User: The target is a Bacillota protein containing a ribosomal protein eL8/eL30/eS12/Gadd45 domain, and the binder is a nanobody.

Target sequence: MEGEKSSNSAGPAVVAGLREVTRGIKENRIKSVTIALNADEKLKNQLSSICLLNKIPMSYIRSKEELGQIMGLEVSCSVTGELK

Starting design: QVQLVESGGGLVQAGGSLRLSCAVSGRTSSIAQMGWFRQAPGKEREFVATIIRSDGSTLYADSVKGRFTISRDTAKNMVFLQMNSLKIEDTALYYCAVSPVISLRPGYFPSIGTYWGQGTQVTVSS

A model of the two together, with the target as the first chain:
């Protein structure tokens, strides 16, 4: 069986990092945010407040390493925002 | 990397029961939540039920609460949906989904990281 990779999971564009995600939210370009549970607490608190105020859905993943992995990044990542 | 195969759909009379199964294979160790969604023709896909892998806690859409039960077999990487007291409005294509993330928004599975099955049709007749 070839074609293990599902085409129905076409990766949408994402931004990574607190600065880029926050800017995207302000520009109404973010549809959802994912935060690594082992990310810095100050970063998590800041972003949680912003997402709550702007009614942006939030999700958690257990580690920065795993978040980088599912986003196709070569490095770990504390936070990502999925673009509209 | 993760494949899902739904089964158990079919034609059933209103008031009847049906059990859906979803076999999950591939790299399953990172899965944190599993769930069922459905889509009727001309409508958007809607949340039905979800179960957290680690503790088995569940959440149901109001429209199915008390009638449907989600469960899992962690050893075999399977998730099930027992559907009782079926109604005509339950007619839909039912999808299994798994995700490495847990959303604070009830019933939300993010686009990135979520794997979906092909769906199994459930048709409820009067």
């Amino acid at each position: 069986m070839e074609g293990e990779k599902s085409s129905n999971s076409a990766g949408p564009a994402v931004v990574a990092g607190l600065r880029e995600v926050t800017r995207g939210i302000k520009e109404n370009r973010i549809k959802s945010v994912t935060i690594a549970l082992n990310a810095d607490e100050k970063l998590k608190n800041q972003l949680s407040s912003i997402c709550l105020l702007n009614k942006i859905p939030m999700s958690y993943i257990r580690s920065k390493e795993e978040l980088g992995q599912i986003m196709g990044l070569e490095v770990s990542c504390s936070v990502t925002g999925e673009l509209k | 990397q993760v494949q899902l195969v739904e089964s158990g759909g079919g034609l059933v009379q209103a008031g009847g029961s049906l059990r859906l199964s979803c076999a999950v294979s591939g790299r399953t160790s990172s899965i944190a939540q599993m769930g069922w969604f459905r889509q009727a023709p001309g409508k958007e896909r809607e949340f039905v039920a979800t179960i957290i892998r680690s503790d088995g806690s569940t959440l149901y859409a109001d429209s199915v609460k008390g009638r449907f039960t989600i469960s899992r077999d962690t050893a075999k990487n399977m998730v099930f949906l027992q559907m009782n007291s079926l109604k005509i409005e339950d007619t839909a294509l039912y999808y299994c989904a798994v995700s490495p993330v847990i959303s604070l928004r009830p019933g939300y599975f993010p686009s990135i990281g979520t794997y979906w099955g092909q769906g199994t049709q459930v048709t409820v007749s009067s």

How does this design sit on the target?

Expert: It binds mainly through CDR3. Numbering sequentially along each chain, rather than by an antibody scheme, binder Ile102 and Leu104 form backbone hydrogen bonds with Tyr60 and Met58 of a target strand. Binder Pro100 and Val101 lie against target Ile61, while binder Ser111 hydrogen-bonds to target Glu82. All structures and binding changes here are a computational model's predictions, not measurements.

User: Each round mutates the binder, starting from the best design so far. What does Leu104 to Ser do?

Expert: Besides its backbone bond, Leu104 rests on target Tyr60. Predicted binding is essentially unchanged, so Leu stays. Serine gives up that packing but keeps the backbone bond and adds another hydrogen bond to target Met58, which may compensate.

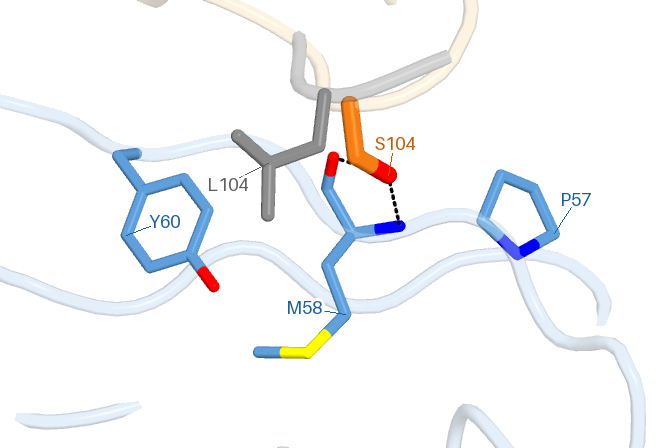
Leu104 to Ser near target Pro57, Met58 and Tyr60, with the old side chain gray, the new one orange and target residues blue. Here and below, any dashes link polar atoms that lie close in one sampled model; a bond that most other predictions lack is treated as absent in the text.

User: And Ser29 to Phe, in CDR1?

Expert: Ser29 grazes target Arg62. The mutant ranks higher and becomes the best design so far. Phenylalanine only brushes target Glu66, but binder Ser30 now hydrogen-bonds to target Arg62 and binder Ile31 packs against it. The benefit may be indirect, through how CDR1 settles.

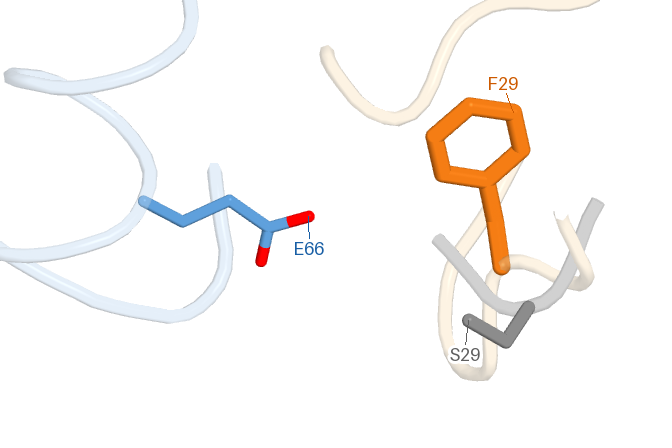
Ser29 to Phe beside target Glu66.

User: What about Ile112 to Met?

Expert: This CDR3 residue lies against target Pro12, Met71 and Glu82. Predicted binding is reduced, and Ile stays. Methionine still touches the first two but trades packing on Glu82 for a backbone hydrogen bond. A compact, branched side chain may fit better than a flexible one.

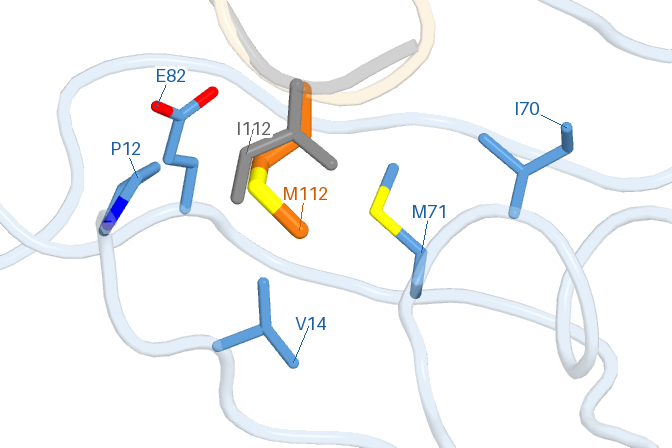
Ile112 to Met among target Pro12, Val14, Ile70, Met71 and Glu82.

User: How does Ser103 to Lys fare?

Expert: Ser103 makes slight contact with target Met58 and Ser59. The mutation is predicted to be very harmful and is dropped. No reliable pose emerges, so any reason is tentative, but a long, charged side chain may not fit so near the paired strands.

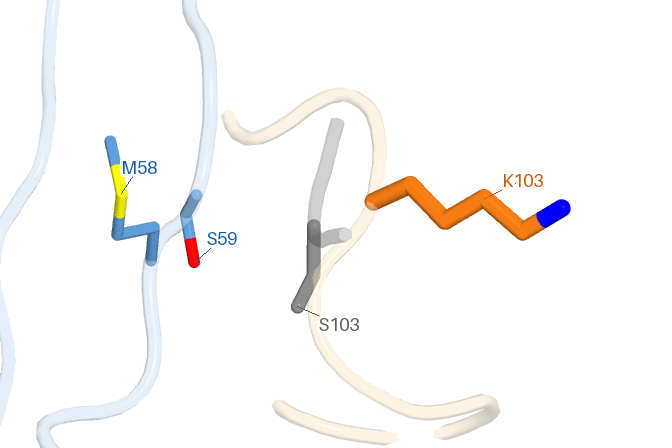
Ser103 to Lys by target Met58 and Ser59.

User: Suppose we change Leu104 to Pro.

Expert: Leu104 packs against target Met58 and Tyr60 and bonds to the Met58 backbone. The mutation is predicted to be harmless, but is not kept. Proline, lacking an amide hydrogen, loses that bond while still touching Tyr60. The pose shifts, and new hydrogen bonds from binder Ser30 to target Glu66 may offset the loss.

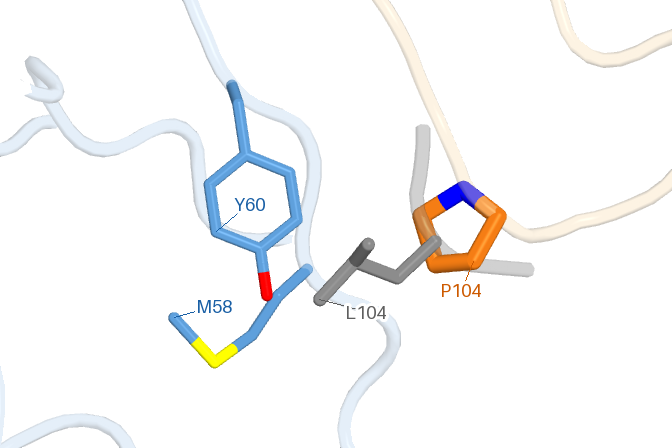
Leu104 to Pro with target Met58 and Tyr60.

User: What happens with Ile102 to Met?

Expert: Ile102 pairs its backbone with target Tyr60. Predicted binding is about the same, so Ile remains. Methionine preserves the pairing, which probably matters more than the exact shape of a nonpolar side chain here.

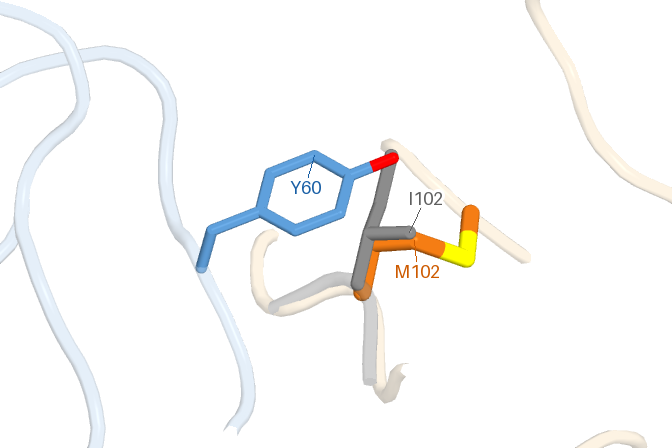
Ile102 to Met next to target Tyr60.

User: And Phe29 to Ile?

Expert: Phe29 only skims target Glu66. The two designs rank about level, and Phe is retained. Isoleucine touches Glu66 just as lightly, suggesting that an aromatic ring is not essential.

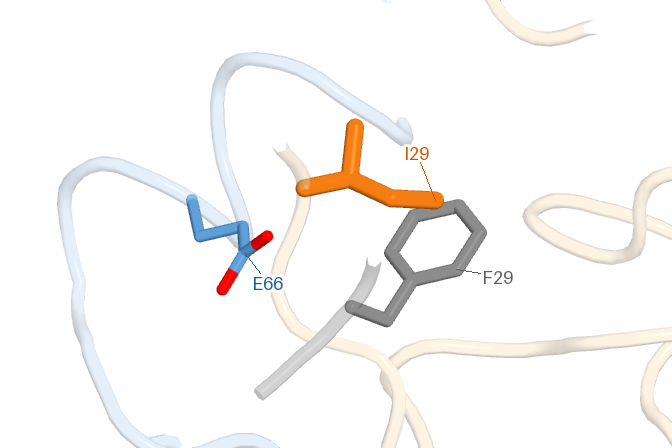
Phe29 to Ile near target Glu66.

User: What does Pro100 to Ser do?

Expert: Pro100 sits on target Ile61 and Ile70. The mutant is a poorer predicted binder and is set aside. Serine makes only glancing contact with those residues and with target Tyr60 and Glu66. Proline's nonpolar ring likely covers the two isoleucines better, and may also stiffen CDR3.

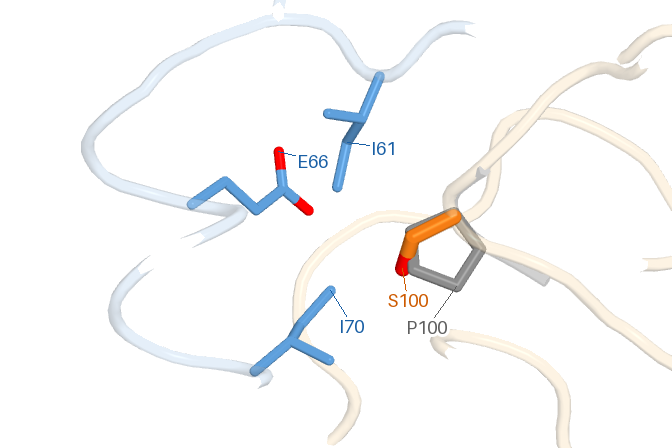
Pro100 to Ser by target Ile61, Glu66 and Ile70, with the old binder laid onto the new pose.

User: How about Val101 to Ile?

Expert: Val101 nestles against target Thr34 and Ile61. Predicted binding is greatly improved, making this the best design so far, with Phe29 and Ile101. Isoleucine touches the same residues, so the contacts alone don't explain the gain. Its extra carbon may fill the space more fully.

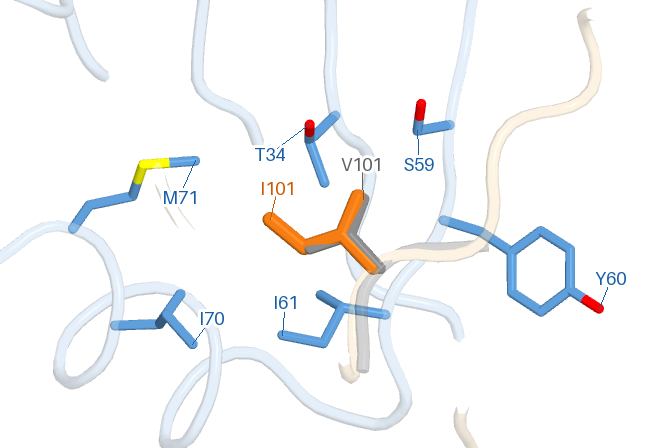
Val101 to Ile amid target Thr34, Ser59, Tyr60, Ile61, Ile70 and Met71.

User: What comes of Ser30 to Arg?

Expert: Ser30 hydrogen-bonds to target Arg62. The mutation is computed to be unfavorable, so Ser stays. The new arginine gains a backbone bond to target Glu66 but lies against Arg62, where like charges probably repel. A salt bridge from binder Arg27 to target Glu66 also disappears.

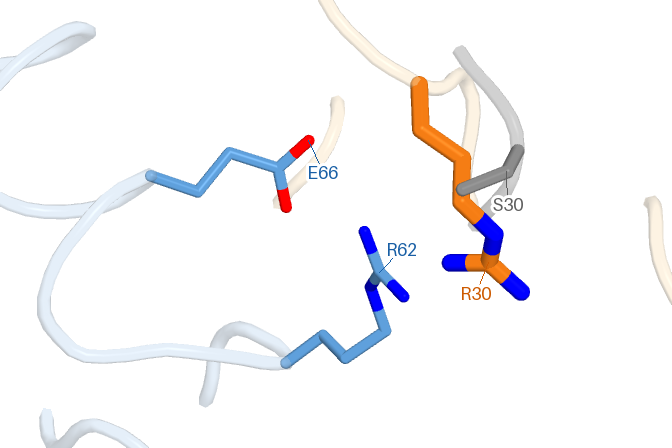
Ser30 to Arg near target Arg62 and Glu66, with the old binder laid onto the new pose.

User: And Leu104 to Ile?

Expert: Leu104 still has its backbone bond to target Met58 and leans on both Met58 and Tyr60. This version ranks lower and is discarded. Isoleucine loses only the Tyr60 packing, which serine gave up without penalty in an earlier design, so that is not a full explanation. Branching next to the backbone may be awkward here.

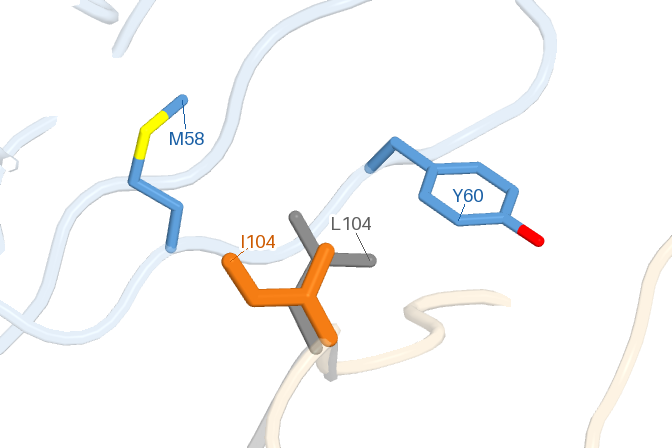
Leu104 to Ile beside target Met58 and Tyr60.

User: What about Ile102 to Val?

Expert: In the best design so far, Ile102 both pairs with and packs against target Tyr60. Predicted binding is largely unchanged, and Ile is kept. Valine maintains both contacts, so the missing carbon seems dispensable.

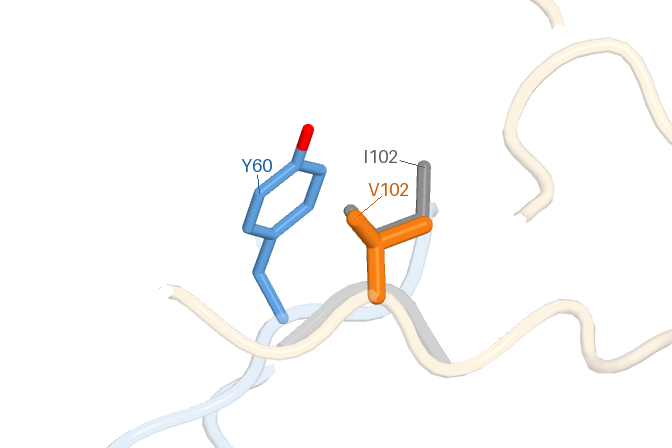
Ile102 to Val against target Tyr60.

User: How does Phe29 to Leu compare?

Expert: Phe29 has just its light touch on target Glu66. The mutation is predicted to be harmful, so Phe stays. Leucine packs on target Glu66, Gln69 and Ile70, but CDR1 loses Arg27's salt bridge and the contacts of Ser30 and Ile31 with target Arg62. Those losses may outweigh the packing and Ser30's new bonds to Glu66.

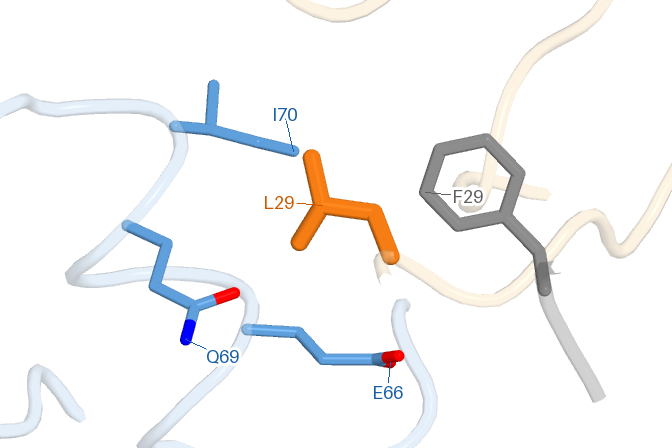
Phe29 to Leu by target Glu66, Gln69 and Ile70, with the old binder laid onto the new pose.

User: Suppose we change Ile31 to Arg.

Expert: Ile31 rests against target Arg62. The result is a poorer predicted binder and is not adopted. Arginine keeps that contact and reaches target Leu37, but a positive charge near Arg62 is plausibly costly, as at position 30.

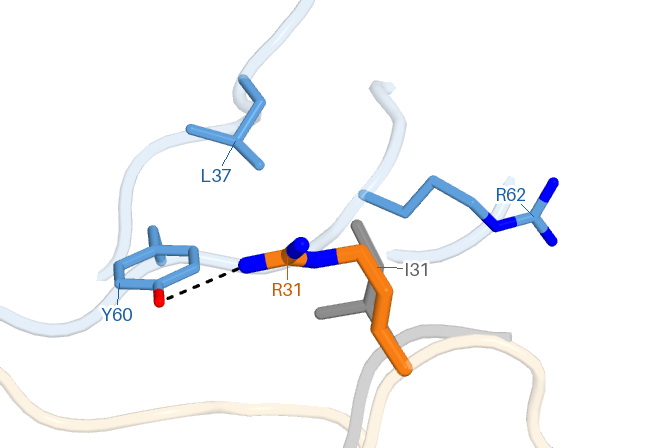
Ile31 to Arg with target Leu37, Tyr60 and Arg62.

User: What does Ile102 to Glu do?

Expert: Ile102 offers target Tyr60 both backbone pairing and side-chain packing. Predicted binding is sharply reduced, and Ile remains. Glutamate keeps the pairing but loses the packing, and binder Arg27 loses its salt bridge. Since Met and Val are tolerated, the likely problem is a charge beside the aromatic ring.

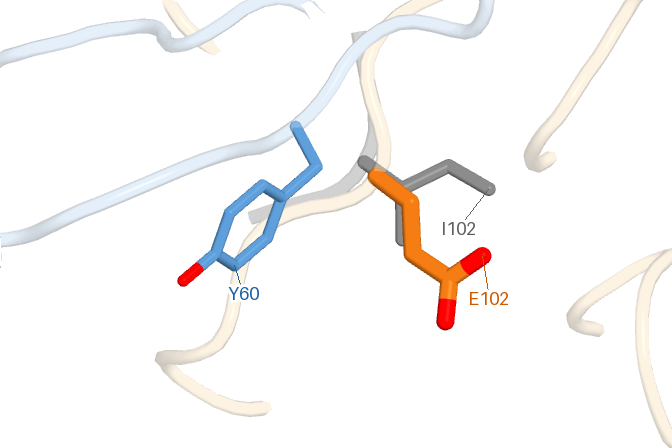
Ile102 to Glu at target Tyr60.

User: And Gly113 to Asp?

Expert: Gly113, in CDR3, just reaches target Ile70. The mutant ranks far lower and is dropped. Without a trustworthy pose, the cause is uncertain. Aspartate may crowd a charge against the nonpolar Ile70, or the loop may need glycine's flexibility.

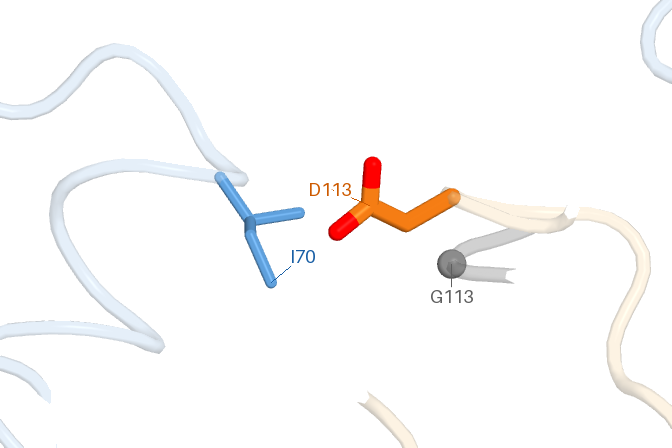
Gly113 to Asp near target Ile70.

User: What happens with Ile101 to Gln?

Expert: Ile101 packs against target Thr34 and Ile61. The mutation is computed to be favorable, giving a new best design so far. Glutamine hydrogen-bonds to Thr34 and packs on it and on target Ile70, while binder Tyr108 settles onto target Ser32 and Pro57. The site seems to reward more reach than valine offers, and an amide can also satisfy threonine's hydroxyl.

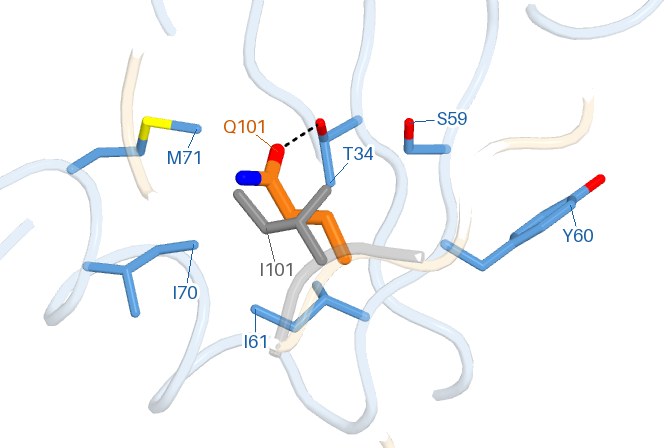
Ile101 to Gln amid target Thr34, Ser59, Tyr60, Ile61, Ile70 and Met71.

User: How about Ser111 to Asp?

Expert: Ser111 hydrogen-bonds to target Lys31 and Glu82. Predicted binding is roughly unchanged, so Ser stays. Aspartate forms a salt bridge with Lys31 but also sits near the negative Glu82, and attraction and repulsion probably cancel.

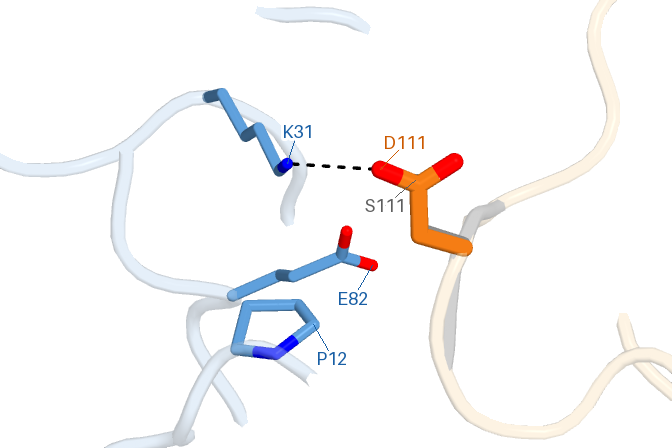
Ser111 to Asp by target Pro12, Lys31 and Glu82.

User: Which design is best overall?

Expert: The one carrying Ser29 to Phe and Val101 to Gln, reached by way of Ile. It is a far better predicted binder than the start, with a confidently modelled interface.

Final design: QVQLVESGGGLVQAGGSLRLSCAVSGRTFSIAQMGWFRQAPGKEREFVATIIRSDGSTLYADSVKGRFTISRDTAKNMVFLQMNSLKIEDTALYYCAVSPQISLRPGYFPSIGTYWGQGTQVTVSS

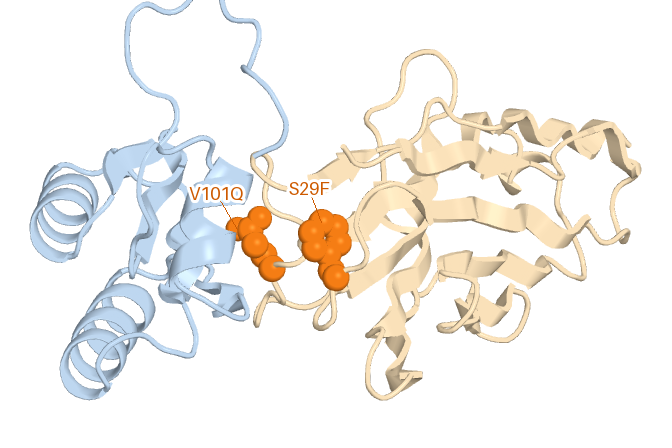
The whole final complex, with the target pale blue, the binder pale orange and side chains that differ from the start as orange spheres.

User: What does this target want from a binder?

Expert: The predictions favor a CDR3 that pairs its backbone with target Met58 and Tyr60, with a nonpolar residue at binder position 102 and preferably Leu at 104. Binder Pro100 covers target Ile61 and Ile70. Position 101 does well with Ile and better with Gln, which can hydrogen-bond to target Thr34. Further along, the model favors binder Ile112 against target Met71, while Ser or Asp at 111 can sit between target Lys31 and Glu82.

In CDR1, the predictions favor Phe or Ile at 29, binder Arg27 paired with target Glu66, and the uncharged Ser30 and Ile31 facing target Arg62. They disfavor arginine at 30 or 31, Leu at 29, Ser at 100, Ile at 104 and Met at 112. The largest predicted losses come from Glu at 102 and from replacing the small Ser103 or Gly113 with larger, charged residues.